Engineer: The target is human interferon-induced very large GTPase 1 (GVINP1), and the binder is a nanobody.

Target sequence: DKRLFVLSILGLQSSGKSTVLNALFGLQFTVSAGKCTQGAYMQLLKVEETFTEELGFDFVLAVDTEGLRAPEHSNKSKDRDNELVTFVIGLANLTLINIFGENPSEMQDILQIVVQAFLRMKQVKIFPSCLFVHQNVGEATATDQTMDGRRRLEQKLDEMAAIAAEQEQCLDVTCFSDVIRFDVNTHVYYFAHLWDGNPPMAPPNPRYSHNVQQLKSRILMTATQESRGNIMKISDVKSRVQ

Starting nanobody: QVQLQESGGGLVQPGSSLRLSCAASGFTFDYYGMHWVRQAPGKGPEWVSSISKSGGYTKYATSVKGRFSISRDNPSKTLYLQMNSLRPEDSAVYYCAAGIMYDSSGSPDYRGQGTQVTVSS

A model of the two together, with the target as the first chain:
């Protein structure tokens, strides 16, 4: 009976996902959402009744995963992470892909998992939205949205889409934009360091607050657009989560 | 760089009217629901009114319903509160706030510095 906009965040363990969620929502909210059996945590956030008719939803379900860990070479650990990512992406109206810092290995790991999951969603004709959040990068990258950083991310996503397409025998996929609706200029947000210096002695980085506002505005815009046809009821989400 | 700047407060007599304004910058005003919240000395914050992003839906606290009117002008990124038939218990600092969520445990996403309204004879 109540409409639910599902927002999830994915990223590697210790990648600052909680910091992003706290910045987006300001305060922790106590809600009646249940814990997912696949290692995800959910919080139900109530939208003020005055706003619900225009937004098209009554609640936001914030889904936070325990963090993806591809530590050792256990095939069961990889299968668990793939199942979790597929479940979360399939449940969410909008997924934030959180990348912390500039470590190429960590970026490769999360992007590989995410691209595969979106390709699987495409094969079953589910087209969720995503945004990439690249945290704790240098000030120049966070403030001017450099073409070099965006181009490198786009190239890596395209390479991984081509690899995944070959593995899944999807001949109509040659780049990441063939997998989901994606524009590297509008779907990637860069965040500077949270503090100017080392916490707790450093003041908050003012550019972090600006980037959070831009992300909040984009999330609201996406939610308004998605509410036209794909908003689930709470009862539907409960049955899918089991 | 989000800024919410309230204005229009002052000292007035009971029964008077005031119109508060809140100029917004630094965010996409059209996507946010807006609120007025007030705080009297020695008391906690009190929600006064909310308005949806288009202005089509409004809600008021029981203590001000019928006397106050909230409105917004999205092209100029300005929120208003028309306060009529002011009473001494309306004396408070009035804050505008932005966010789609507001509950007893939380604060809105953004809040201004406030403008003082004092109603006294």
């Amino acid at each position: 009976d109540k409409r639910l906009f599902v927002l999830s965040i994915l990223g590697l363990q210790s990648s600052g996902k909680s910091t992003v969620l706290n910045a987006l929502f300001g305060l922790q909210f106590t809600v009646s959402a249940g814990k997912c059996t696949q290692g995800a945590y959910m919080q139900l956030l109530k939208v003020e009744e005055t706003f619900t008719e225009e937004l098209g939803f009554d609640f936001v379900l914030a889904v936070d995963t325990e963090g993806l860990r591809a530590p050792e070479h256990s095939n069961k650990s990889k299968d668990r992470d793939n199942e979790l990512v597929t479940f979360v992406i399939g449940l969410a109206n909008l997924t934030l892909i959180n990348i912390f810092g500039e470590n190429p290995s960590e970026m490769q790991d999360i992007l590989q998992i995410v691209v595969q999951a979106f390709l699987r969603m495409k094969q079953v004709k589910i087209f969720p939205s995503c945004l990439f959040v690249h945290q704790n990068v240098g000030e120049a990258t966070a403030t001017d949205q450099t073409m070099d950083g965006r181009r490198r991310l786009e190239q890596k996503l395209d390479e991984m889409a081509a690899i995944a397409a070959e593995q899944e025998q999807c001949l109509d996929v040659t780049c990441f934009s063939d997998v989901i609706r994606f524009d590297v200029n509008t779907h990637v947000y860069y965040f500077a360091h949270l503090w100017d210096g080392n916490p707790p002695m450093a003041p908050p980085n003012p550019r972090y607050s600006h980037n959070v506002q831009q992300l909040k505005s984009r999330i609201l815009m996406t939610a308004t657009q998605e509410s036209r046809g794909n908003i689930m009821k709470i009862s539907d989400v409960k049955s899918r989560v089991q | 760089q989000v800024q919410l700047q309230e204005s229009g407060g002052g000292l007035v007599q009971p029964g008077s009217s005031l119109r508060l304004s809140c100029a917004a910058s630094g965010f996409t005003f059209d996507y946010y629901g807006m609120h007025w919240v007030r705080q009297a000395p020695g008391k906690g914050p009190e929600w006064v009114s909310s308005i949806s992003k288009s202005g089509g839906y409004t809600k008021y606290a029981t203590s001000v319903k019928g006397r106050f009117s909230i409105s917004r002008d999205n092209p100029s990124k300005t929120l208003y509160l028309q306060m009529n038939s002011l009473r001494p218990e309306d004396s408070a600092v009035y804050y505008c706030a932005a966010g789609i969520m507001y509950d007893s445990s939380g604060s809105p996403d953004y809040r201004g510095q406030g403008t003082q309204v004092t109603v006294s004879s």

Where do they meet?

Analyst: Every structure and outcome here is computed, and none is measured. With each chain numbered sequentially, rather than by antibody convention, the target site includes hydrophobic F25, L45, V47, F51, L55 and V60, acidic E48, E49, E53 and E54, and a helix face from Q213 to T224.

Engineer: Trial 1 changes T to D at position 28 in CDR1, where threonine grazes target Q213 and S217. What happens to binding?

Analyst: It is predicted to stay put, so the starting design remains. Aspartate rests against target S217, apparently trading one small polar group for another without benefit.

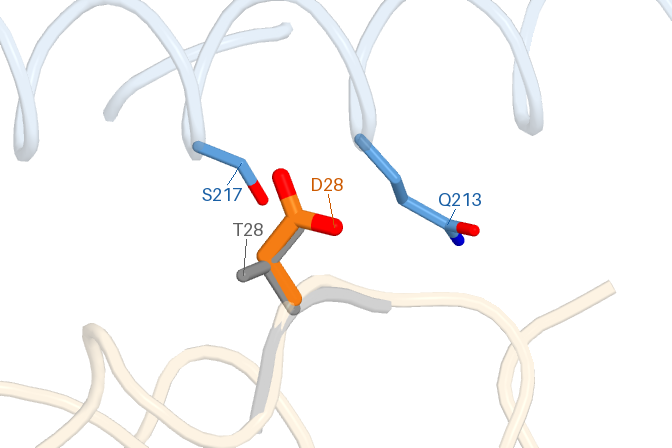
T to D at position 28, with the old side chain gray, the new one orange, and target Q213 and S217 blue. Here and below, any dashes link polar atoms that lie close in one sampled model; a bond that most other predictions lack is treated as absent in the text.

Engineer: Trial 2 changes Y to F at position 32 in CDR1 and D to L at 103 in CDR3. The tyrosine touches target L220, while the aspartate has no stable partner. True or false: binding weakens.

Analyst: True, it is predicted to weaken, and both are dropped. The binder cannot be placed reliably, so contacts cannot tell us whether losing the hydroxyl or the charge matters.

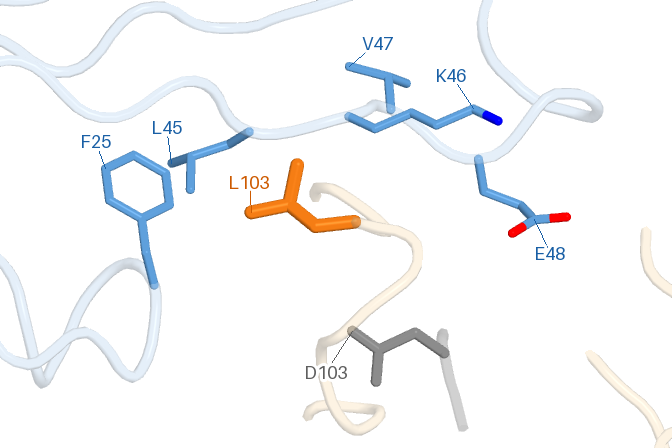
D to L at position 103, with the old binder overlaid on the new pose and target F25 and L45 through E48.

Engineer: Trial 3 changes K to R at position 59 in CDR2, where lysine forms a salt bridge with target E49. Is this a gain-of-affinity substitution?

Analyst: Yes, predicted affinity improves, making this the best design so far. Arginine bridges to target E48 instead and hydrogen-bonds to T50. Its broad guanidinium group probably helps it engage both.

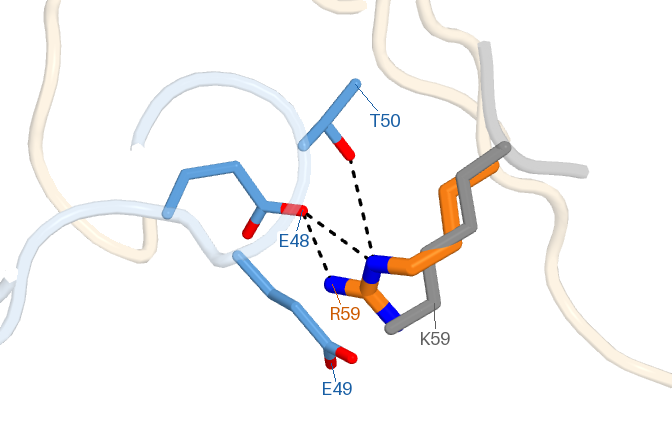
K to R at position 59, with target E48, E49 and T50.

Engineer: Trial 4 changes Y to W at position 32 and H to L at 35 in CDR1, plus I to G at 100 and S to Y at 107 in CDR3. Binder Y32 touches target L220, binder H35 touches target F51, and the serine has no lasting contact. The isoleucine nestles against target V47, F51, L55 and L220, with a backbone hydrogen bond to E48. Is affinity expected to increase?

Analyst: No, a large decrease is expected, and none is kept. No dependable pose emerges. Glycine removes a well-embedded hydrophobic side chain, a plausible cause, though the other substitutions may contribute.

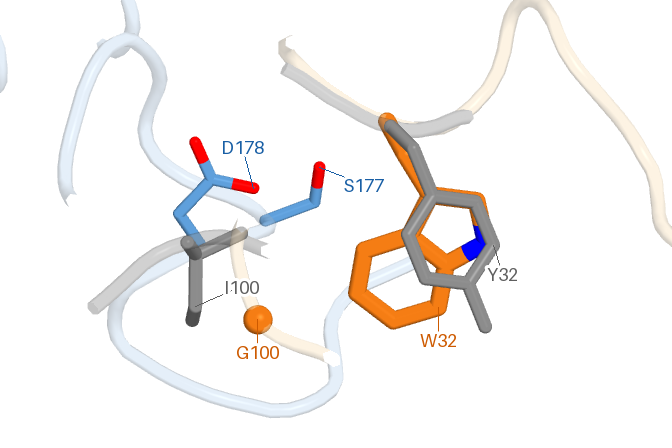
I to G at position 100 and Y to W at 32, with the old binder overlaid on the new pose and target S177 and D178.

Engineer: Trial 5 changes H to V at position 35, S to Y at 54 in CDR2, and M to Y at 101 in CDR3. The histidine touches target F51, the serine hydrogen-bonds to target E54, and the methionine lies against target F25, L45 and V60. Is this a stronger binder than the best design so far?

Analyst: No, it is predicted to be much weaker and is discarded. Its placement is uncertain. Crowding at target E54 or a hydroxyl in the hydrophobic patch could hurt, but neither is isolated.

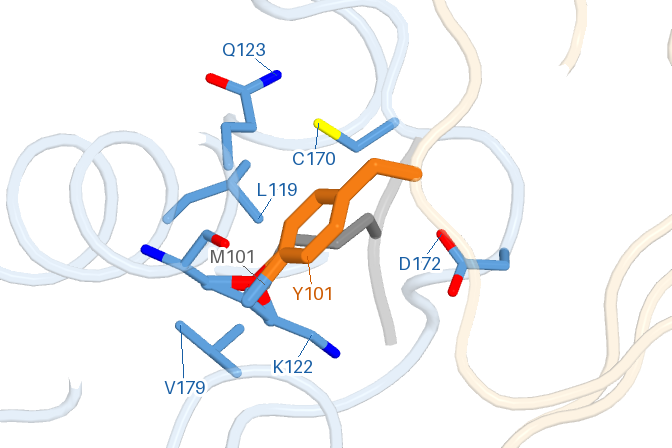
M to Y at position 101, with the old binder overlaid on the new pose and target residues including L119, K122 and D172.

Engineer: Trial 6 changes T to E at position 28 and D to S at 30 in CDR1, plus M to F at 101, Y to T at 102 and S to H at 107 in CDR3. Beforehand, binder T28 hydrogen-bonds to target S217, the methionine meets target F25, L45 and V60, and the tyrosine skims target E48. The others lack steady partners. Should this count as a gain-of-binding variant?

Analyst: Yes, it gains predicted binding, and all five carry forward. Binder F101 keeps methionine's partners and adds target K46 and V47. Binder T102 leans on target E48 and forms a backbone hydrogen bond with K46. Binder E28 only brushes the helix, while S30 and H107 stay unengaged. Fuller hydrophobic coverage and backbone pairing may explain the gain, though no single substitution can take the credit.

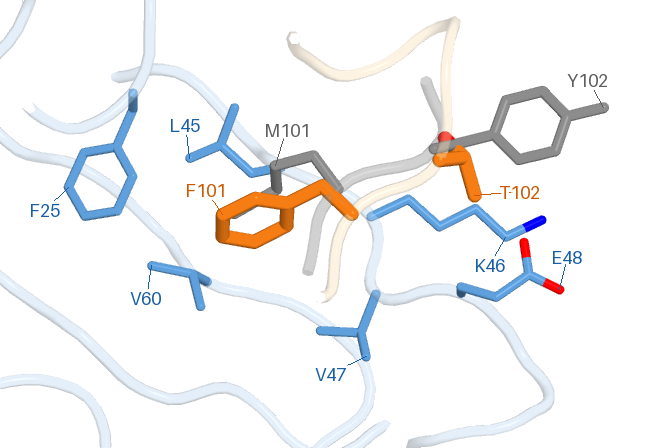
M to F at position 101 and Y to T at 102, with target F25, L45 through E48, and V60.

Engineer: Trial 7 changes E to D at position 28, K to R at 53 in CDR2, and R to N at 59. The glutamate grazes target Q213 and S217, the lysine touches target E54 and L55, and the outgoing arginine bonds to target E48 and T50. What happens to binding?

Analyst: Predicted binding holds level, so none is kept. Binder D28 hydrogen-bonds to target S217, and binder R53 to target E54 and T224. However, asparagine loses the salt bridge, and binder Y32 leaves target L220. Gains and losses may cancel.

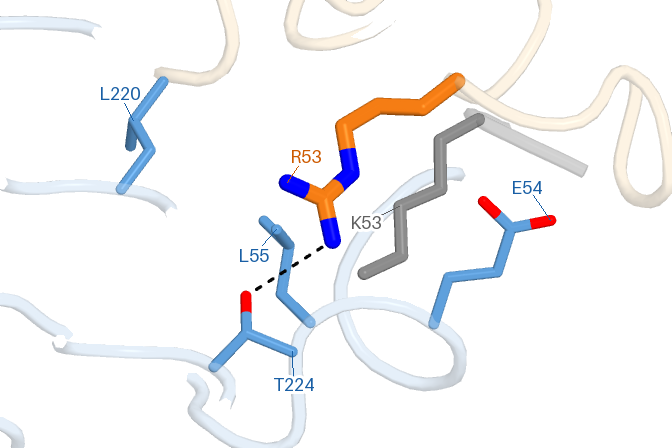
K to R at position 53, with target E54, L55, L220 and T224.

Engineer: Trial 8 pairs K to R at position 53 with I to M at 100. The lysine touches target E54 and L55, and the isoleucine meets target F51, L55, F57 and L220. True or false: the binder becomes weaker.

Analyst: False; modelled binding barely shifts, and neither is adopted. Arginine again reaches target T224. Methionine retains the backbone bond to target E48 and the hydrophobic partners except F57, suggesting that a flexible chain of similar size fits.

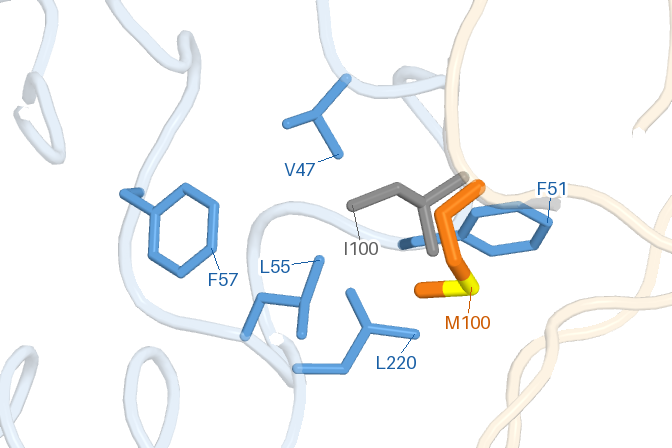
I to M at position 100, with target V47, F51, L55, F57 and L220.

Engineer: Trial 9 changes S to T at framework position 91, plus A to R at 98 and P to F at 108 in CDR3. None of the originals steadily contacts the target. Do these bring a gain of affinity?

Analyst: No, predicted affinity falls sharply, and they are dropped. There is no reliable pose to explain why. Adding bulk and removing proline might distort CDR3.

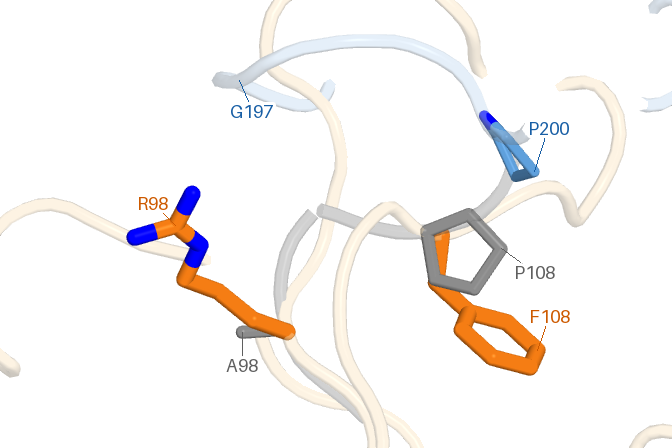
P to F at position 108 and A to R at 98, with the old binder overlaid on the new pose and target G197 and P200.

Engineer: Trial 10 changes Y to F at framework position 95, which has no regular target contact. Is affinity expected to increase?

Analyst: No, little change is expected, so tyrosine stays. Phenylalanine also has no target partner. Some contacts shift elsewhere, but the hydroxyl appears unimportant to the interface.

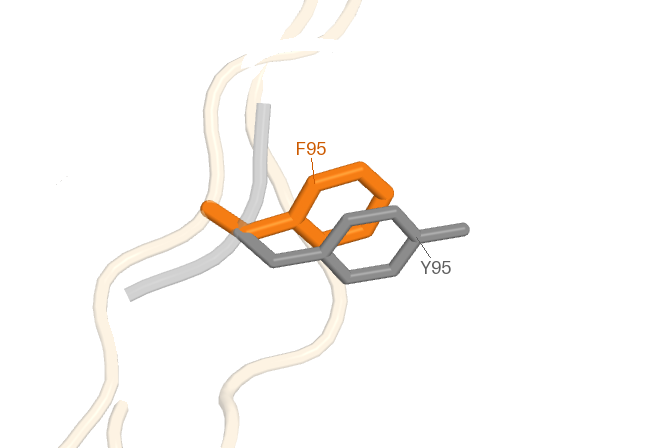
Y to F at position 95, with no target residue close enough to draw.

Engineer: Trial 11 combines K to R at position 53 with F to W at 101. The lysine touches target E54 and L55, and the phenylalanine covers target F25, L45, K46, V47 and V60. Is this stronger than the best design so far?

Analyst: No, it is predicted to be far weaker and is set aside. Tryptophan retains only target F25 and V60, and arginine makes just glancing contacts. Since that arginine appears in two neutral variants, an oversized indole is the likelier cause.

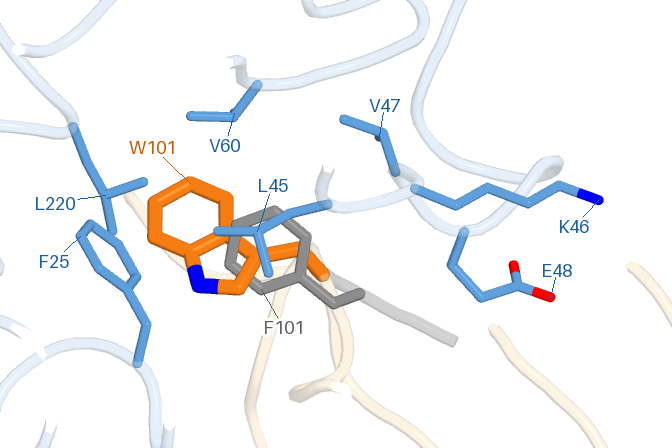
F to W at position 101, with target residues including F25, L45, V47 and V60.

Engineer: Trial 12 changes S to T at position 7, A to T at 23, and V to L at 48, all framework residues without stable target contacts. Should this count as a gain-of-binding variant?

Analyst: Yes, a slight gain is predicted, and all three carry forward. The new residues do not engage the target either, so contacts leave this unexplained.

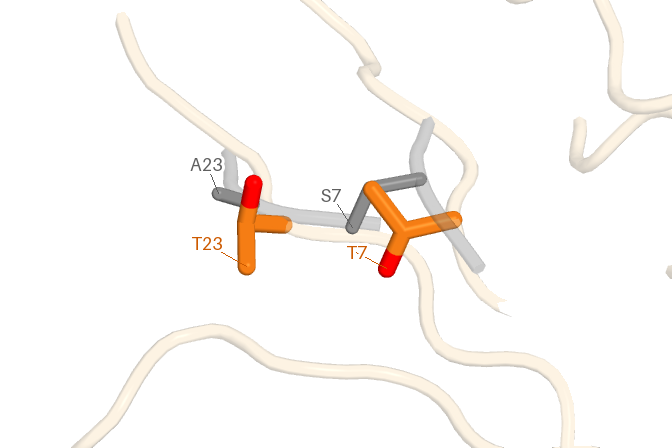
S to T at position 7 and A to T at 23, with no target residue close enough to draw.

Engineer: Trial 13 changes T back to A at position 23, plus S to E at 104 and H to R at 107 in CDR3. Only the histidine reaches the target, brushing F29. What happens to binding?

Analyst: It is predicted to stay about the same, and none is retained. No new residue finds a steady partner, which may be why the added charges matter little.

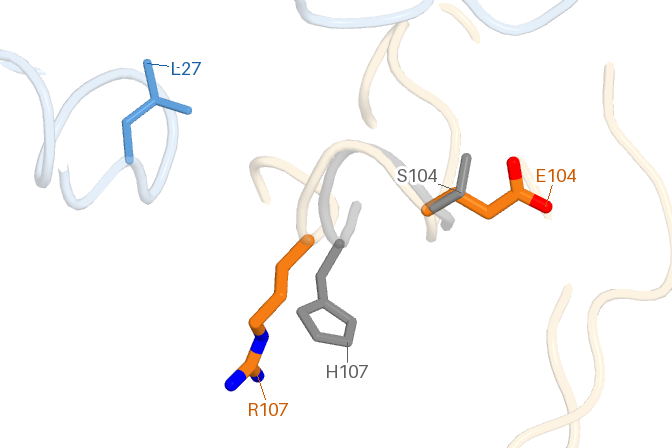
H to R at position 107 and S to E at 104, with target L27.

Engineer: Trial 14 changes G to S at position 56 in CDR2 and I to F at 100. The glycine skims target E54, while the isoleucine meets target F51, L55 and L220 and bonds to the E48 backbone. True or false: binding weakens.

Analyst: True, predicted binding weakens, so both are dropped. Both positions keep their partners, but binder Y31, Y32 and S52 lose their packing against target M221, L220 and E54, respectively. The rigid ring may displace its neighbors, or losing glycine may strain CDR2.

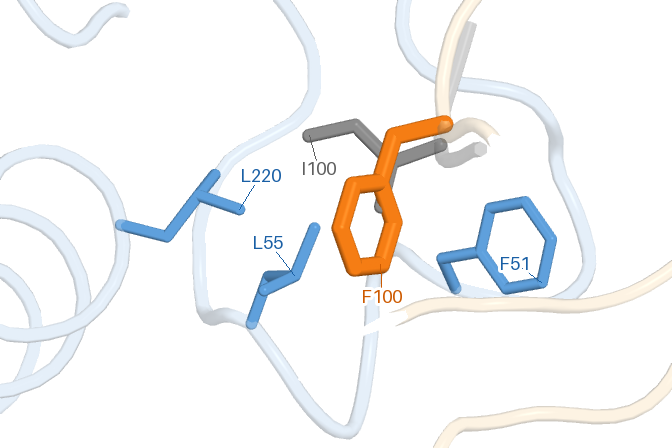
I to F at position 100, with target F51, L55 and L220.

Engineer: Which design is best overall?

Analyst: The one from trial 12, which also carries the substitutions from trials 3 and 6. It is predicted to bind far better than the start, with moderate confidence in its interface.

Final sequence: QVQLQETGGGLVQPGSSLRLSCTASGFEFSYYGMHWVRQAPGKGPEWLSSISKSGGYTRYATSVKGRFSISRDNPSKTLYLQMNSLRPEDSAVYYCAAGIFTDSSGHPDYRGQGTQVTVSS

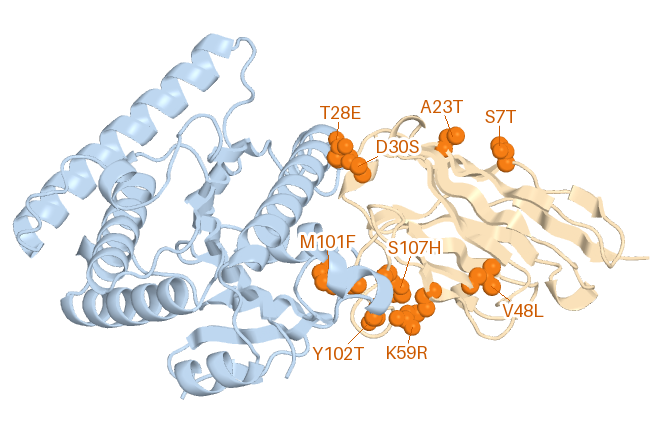
The final complex, with the target pale blue, the binder pale orange, and side chains that differ from the start as orange spheres.

Engineer: What does this target want from a binder?

Analyst: The predictions favor a closely fitted hydrophobic CDR3. Binder position 100 suits isoleucine or methionine against target F51, L55 and L220, and position 101 suits phenylalanine against target F25, L45, V47 and V60. The backbones of binder I100 and T102 pair with target E48 and K46.

In CDR2, they favor keeping small hydrogen-bond donors, binder S52 and S54, beside target E54. Arginine at 59 helps on its own, although its contacts do not persist in the final model. Along the helix, binder Y31 and Y32 meet target M221 and L220, and binder D109 forms a salt bridge with target K216.

They disfavor variants with glycine or phenylalanine at binder position 100, tyrosine or tryptophan at 101, replacements at 32 or 35, or bulky residues at 98 and 108. Each of those warnings is an inference from substitutions made in combination.